The target was SarZ, a helix-turn-helix transcriptional regulator from Eubacteriales, possibly represented here by a single domain. The site was a largely helical surface mixing tyrosines with charged side chains, and the binder was a nanobody. All structures and binding outcomes described here were computed, and none was measured.

Target sequence: MNTDALKLENQLCFPLYACAKEVVRKYKPFLDEIGITYTQYITMMVLWEHRSINVKTLGEYLYLDSGTLTPLLKKLEGMGLIKRRRLETDERNVIVDLTEQGEKLKLDAVGIPEKIGACISLEEEEAKTLYRILYKILKQ

Starting nanobody: QVQLQESGGGLVQPGGSLRLSCAASGDIDDYISLGWYRQSPGKQRELVATIAFHGRKSHVYSVKGRFTISRENAKNAWYLQMNSLKPEDTGVYYCHAVDFLGRQSWGQGTQVTVSS

The two are predicted to dock like this:
Amino acid sequence: MNTDALKLENQLCFPLYACAKEVVRKYKPFLDEIGITYTQYITMMVLWEHRSINVKTLGEYLYLDSGTLTPLLKKLEGMGLIKRRRLETDERNVIVDLTEQGEKLKLDAVGIPEKIGACISLEEEEAKTLYRILYKILKQ
Amino acid sequence: QVQLQESGGGLVQPGGSLRLSCAASGDIDDYISLGWYRQSPGKQRELVATIAFHGRKSHVYSVKGRFTISRENAKNAWYLQMNSLKPEDTGVYYCHAVDFLGRQSWGQGTQVTVSS
């Protein structure tokens, strides 16, 4: 019986897991300066782009279920960065709105993508290939 | 740098429809994101819709259900179908593309006017 498939160095999934953790760790010194966590940061990125979005769609964009999203949004609302409201025409729809304070935070965050890019340097074709592979995996 | 050219703008009555097209000089498969922005008189340019490289479409709340972004790789183009147009949709519409290194390209803009 060949057990070489059980060796850690022979696993493709392990470096994917390790890289995901390392990428989040590399963000920490930059995000600590603006007072938010990585999951708060990716949530704010969606809101900086959309300004207003329903919670279901936000969860789809972030690959997060409601059990993770609800406490995350409650924290962001407590920080004054977002507000939640129900639609008058459909009470099942919770809308997340960017606040003025949340908009101002964007200015503090604008340099972070460049700083992370310097830490995780990829050529353009490598970046395109990695993006395709990652989203192929996420769709399965 | 890719060159982007919008077409399909014009004058339309409230409730009408328009279809904007963006033609790219380069291969649109080289972009992580393709999109449409608009700028109303006296306001800042704002996002309208995007389509990601892997196919996910995103529309801002004010146009959801009325506007639809789509892409056609064979024609190297993407589109914004605008239905149920309102006067507040009036503005200059720009197509927008972001490559896999984050570099942005913008079209010249096409005027959309919704007025009786």

Numbering ran sequentially along each chain, with no antibody scheme. At the start, the binder's CDR1 and CDR3 loops met target residues E124, A127, K128 and Y131, while CDR2 reached from target Y131 and Y135 across to H50 and Y61. Every substitution was made in the parent, the best binder design up to that point.

The first variant combined I to V at position 32 in CDR1 with S to N at position 58 in CDR2. Binding-wise, it was predicted to be impaired. V32 still packed against target Y131, and N58 kept serine's hydrogen bonds to target H50 and Y61, so the contacts did not explain the decline.

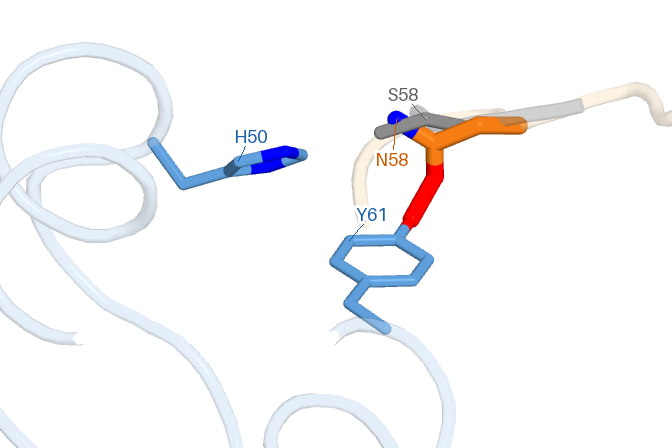
S to N at position 58 beside target H50 and Y61, with the old side chain gray, the new one orange and target residues blue. In every panel, a dashed line is a polar contact in that particular model; the description keeps to bonds found in a majority of the models.

The variant with F to L at position 100 and L to V at position 101, both in CDR3, was modelled as a much weaker binder than the parent. F100 had rested against target A127, K128 and Y131, and L101 against target E124. The variant could not be placed reliably, but the smaller side chains may have covered this helix poorly.

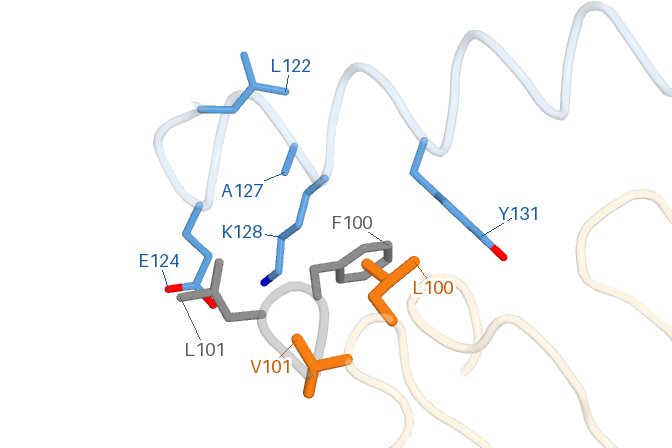
F to L at position 100 and L to V at position 101, with target E124, A127, K128 and Y131.

With R to V at position 56 and K to M at position 57, the CDR2 variant might well bind less tightly than the parent, by prediction. R56 had packed on target Y61 and hydrogen-bonded to target Y63 and the E60 backbone, while K57 only grazed target Y61. No dependable pose emerged, though valine would lack arginine's reach and side-chain donors.

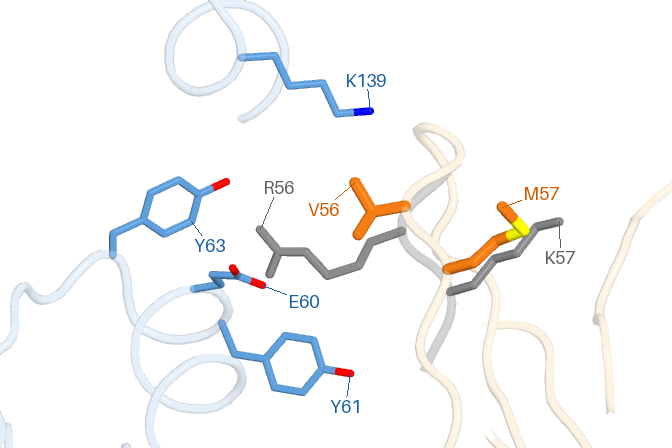
R to V at position 56 and K to M at position 57, near target E60, Y61 and Y63.

Under D to A at position 30 in CDR1 and H to D at position 54 in CDR2, predicted affinity went down sharply. D30 had formed a salt bridge with target K128, and H54 had lain against target Y131 and Y135, with a backbone hydrogen bond to target K139. The new pose was uncertain, and losing either the charge or the ring could have been responsible.

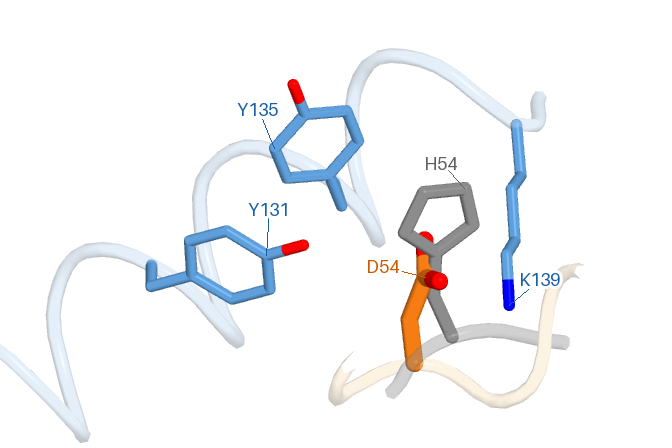
H to D at position 54, with target Y131, Y135 and K139.

If T to P at position 50 in CDR2 were made, binding would probably be badly compromised, according to the model. T50 had only brushed target E49, and the variant found no convincing pose. Proline lacks a backbone NH and may have distorted the strand leading into the loop.

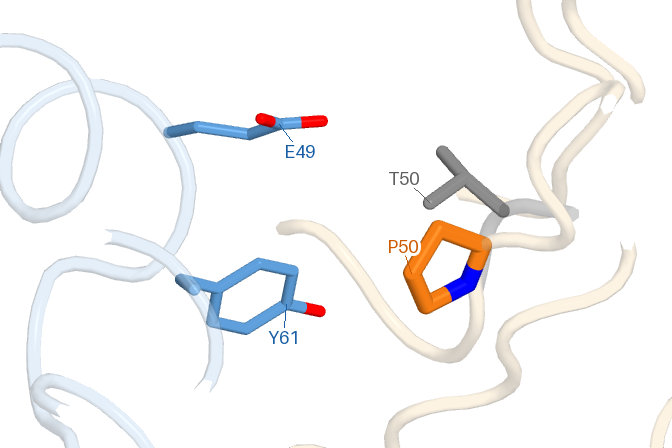
T to P at position 50, near target E49 and Y61.

Binding-wise, the variant with D to T at position 99 and F to N at position 100 was predicted to be severely impaired. Its placement was unresolved. Threonine removed a negative charge that had sat near target E124, but small, polar asparagine was probably a poor replacement for the ring against target A127, K128 and Y131.

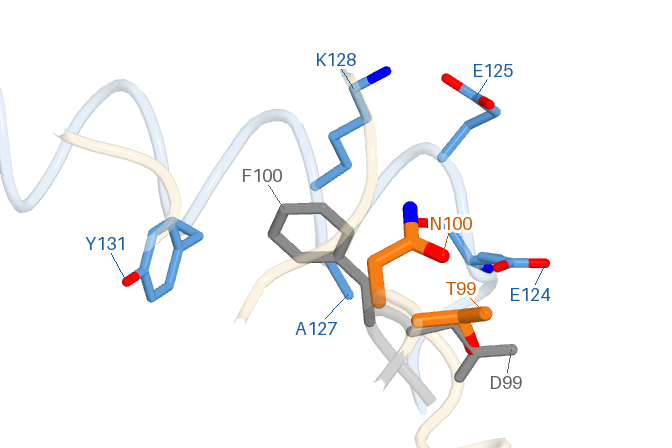
D to T at position 99 and F to N at position 100, laid onto the parent's pose beside target E124, A127, K128 and Y131.

The variant pairing K to G at position 57 with F to L at position 100 was computed to be a far weaker binder than the parent, and again had no reliable pose. Binder K57 had contributed little contact, although glycine could have loosened CDR2. Every replacement of F100 had now fared badly, suggesting a need for its ring, but none had been tested singly.

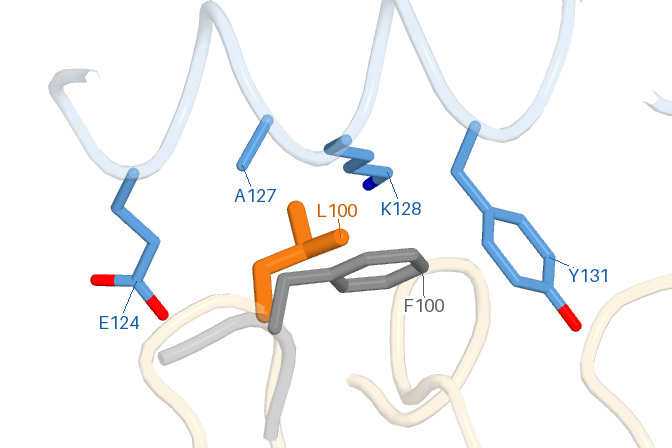
F to L at position 100, laid onto the parent's pose with target A127, K128 and Y131.

With A to R at position 52 and F to H at position 53, the CDR2 variant might well bind far more tightly than the parent, by prediction. A52 had scarcely reached target Y131, whereas the long, positive R52 formed a salt bridge with target E49. H53 kept phenylalanine's packing on target Y131 but not on K128 or R132. Binder D29 gained a salt bridge to target K128, and binder S58 lost its hydrogen bond to target H50. The new charge pairs plausibly helped, though neither substitution was isolated. This variant became the parent.

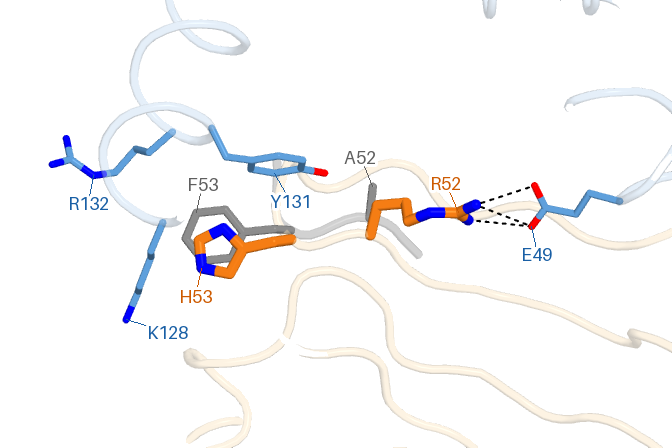
A to R at position 52 and F to H at position 53, with target E49, K128, Y131 and R132.

Under R to K at position 56, predicted affinity fell steeply. Both side chains packed on target Y61, and binder H54 even gained a hydrogen bond to target Y131, so the contacts left the loss unexplained. Charge alone seemed insufficient, and arginine's flat guanidinium group may have suited the tyrosine better.

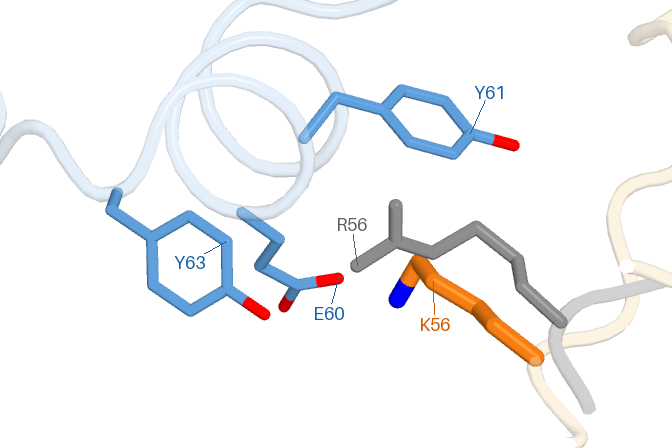
R to K at position 56, beside target E60, Y61 and Y63.

If H to E at position 53 were made, binding would be expected to suffer greatly. Glutamate left target Y131 for a salt bridge with target R132, and binder R56 hydrogen-bonded to target Y63. However, binder D29 lost both its backbone hydrogen bond and its salt bridge to target K128. The new charge pair apparently could not repay these losses and the missing ring.

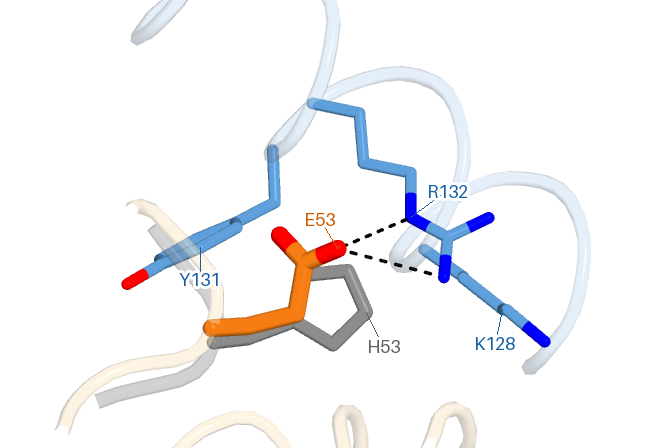
H to E at position 53, with target K128, Y131 and R132.

Binding-wise, the variant with L to Y at position 101 was predicted to be heavily impaired. Tyrosine kept the packing on target E124 and hydrogen-bonded to the backbone of target L122 and E124, while binder R56 bonded to target Y63. Yet binder F100 came off target A127, and binder D29 lost its backbone bond to target K128. The larger ring may have displaced its neighbours.

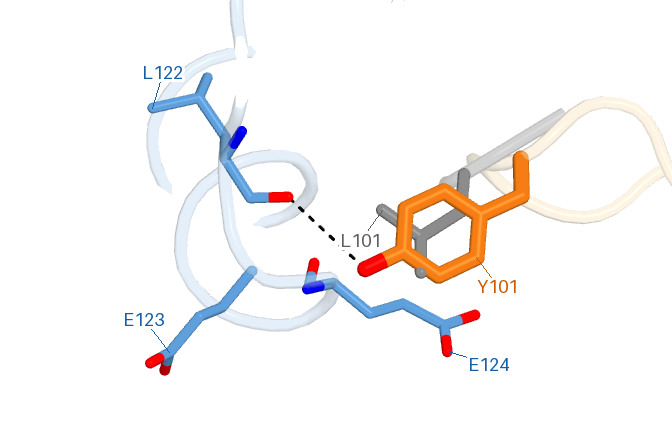
L to Y at position 101, near target L122, E123 and E124.

The variant with S to Y at position 58 was modelled as a weaker binder than the parent. Serine's hydrogen bond to target Y61 gave way to packing on target H50. The ring may have been too bulky for this spot.

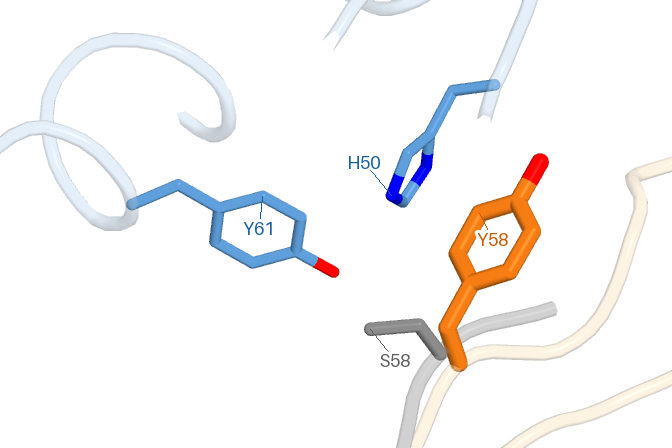
S to Y at position 58, with target H50 and Y61.

Taken alone, T to Y at position 50 might well give tighter predicted binding than the parent's. Where threonine had hardly met target E49, tyrosine packed against target E49 and H50 and hydrogen-bonded to the latter. Its ring and hydroxyl appeared to fill unused space, and the variant became the parent.

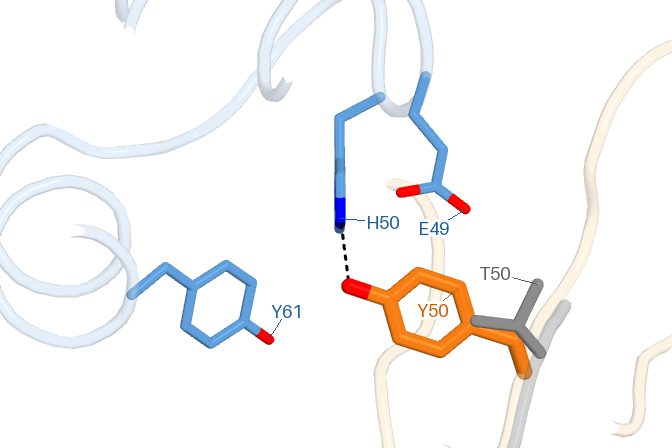
T to Y at position 50, beside target E49, H50 and Y61.

Under S to A at position 58 and H to Q at position 59, predicted affinity went up. Alanine gave up serine's hydrogen bond and packing with target Y61, only skimming it and target H50. Q59 lightly touched target H50, where histidine had made no lasting contact. The binder's own framework Y61 also began packing on target S52. A small residue at 58 may have let the surfaces settle together, but the substitutions were not separated. Both were carried forward.

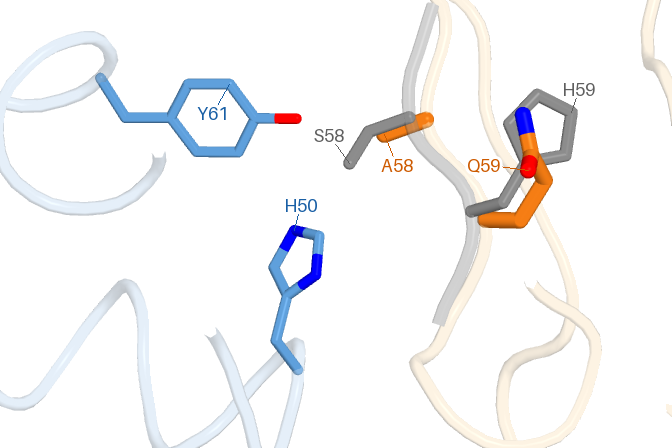
S to A at position 58 and H to Q at position 59, with target H50 and Y61.

If L to P at position 101 and R to G at position 103 were made, the model indicated that binding would probably be greatly compromised. L101 had packed on target E124, and R103 had formed a salt bridge with it. No trustworthy pose was found, and proline and glycine may also have reshaped CDR3.

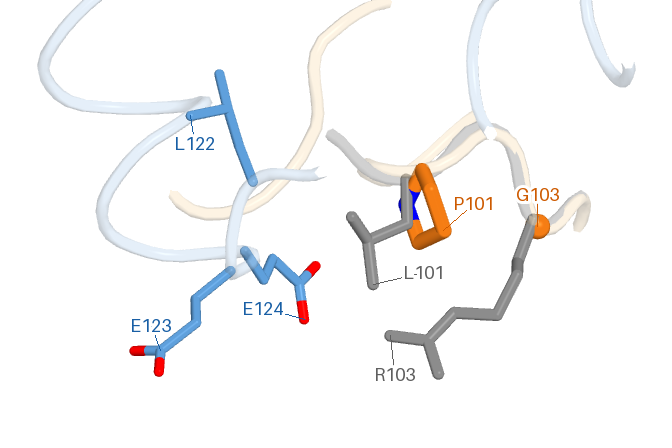
L to P at position 101 and R to G at position 103, laid onto the parent's pose near target L122, E123 and E124.

Binding-wise, the variant with D to N at position 99 was predicted to be essentially unchanged. The neutral amide removed the like-charge pairing with target E124, but binder R103 lost its salt bridge to that residue. The effects may have cancelled, and the parent was kept.

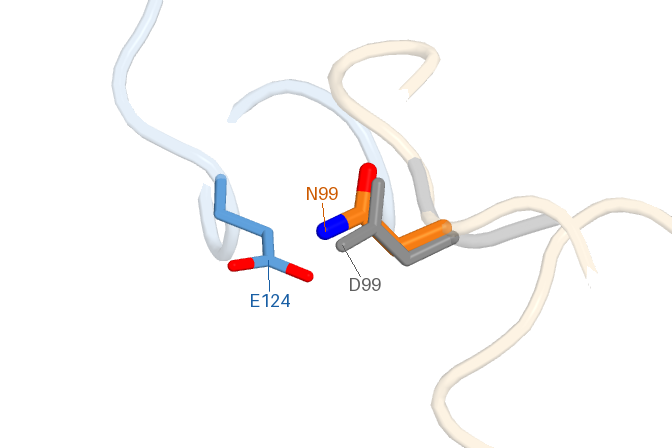
D to N at position 99, beside target E124.

The variant with R to L at position 56 and D to G at position 99 was computed to be a much weaker binder than the parent. L56 still packed on target Y61, now joined by binder A58, while G99 made no persistent contact and binder Y50 slipped off target E49. The result fitted a preference for arginine at 56, though glycine could also have slackened CDR3.

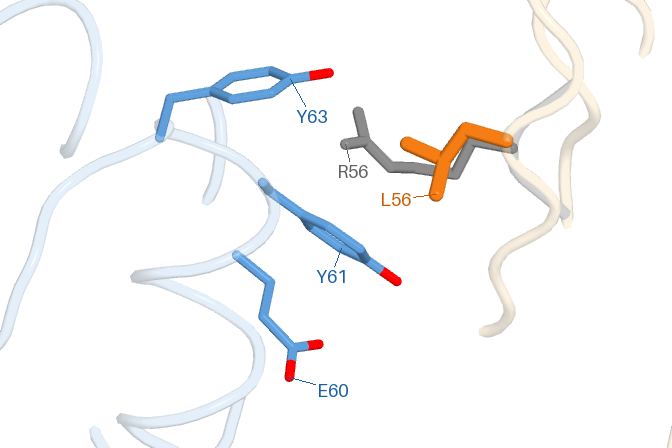
R to L at position 56, with target E60, Y61 and Y63.

The best design carried Y50, R52, H53, A58 and Q59, all in CDR2. It was predicted to bind far better than the starting nanobody, with a confidently modelled interface.

Final nanobody: QVQLQESGGGLVQPGGSLRLSCAASGDIDDYISLGWYRQSPGKQRELVAYIRHHGRKAQVYSVKGRFTISRENAKNAWYLQMNSLKPEDTGVYYCHAVDFLGRQSWGQGTQVTVSS

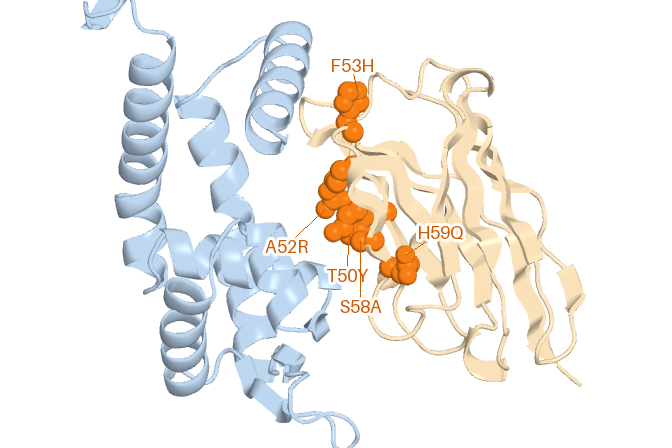
The final complex, with the target pale blue, the binder pale orange and side chains differing from the start as orange spheres.

Overall, the predictions favored a binder that gripped two patches. Around target K128, Y131 and Y135, they favored acidic binder residues at 29 and 30, a hydrophobic I32, and rings at 53, 54 and 100, with L101 and R103 meeting target E124. Around target E49, H50 and Y61, they favored tyrosine at binder position 50, arginines at 52 and 56, and a small residue at 58 alongside Q59, supported by framework L47 and Y61. Several of these preferences rested on paired substitutions or on contacts alone.

The predictions disfavored proline at 50, lysine at 56, glutamate at 53, tyrosine at 58 or 101, and every variant that removed F100. A new hydrogen bond or salt bridge was no advantage when it came with a loosened hold on target K128 and the surrounding helix.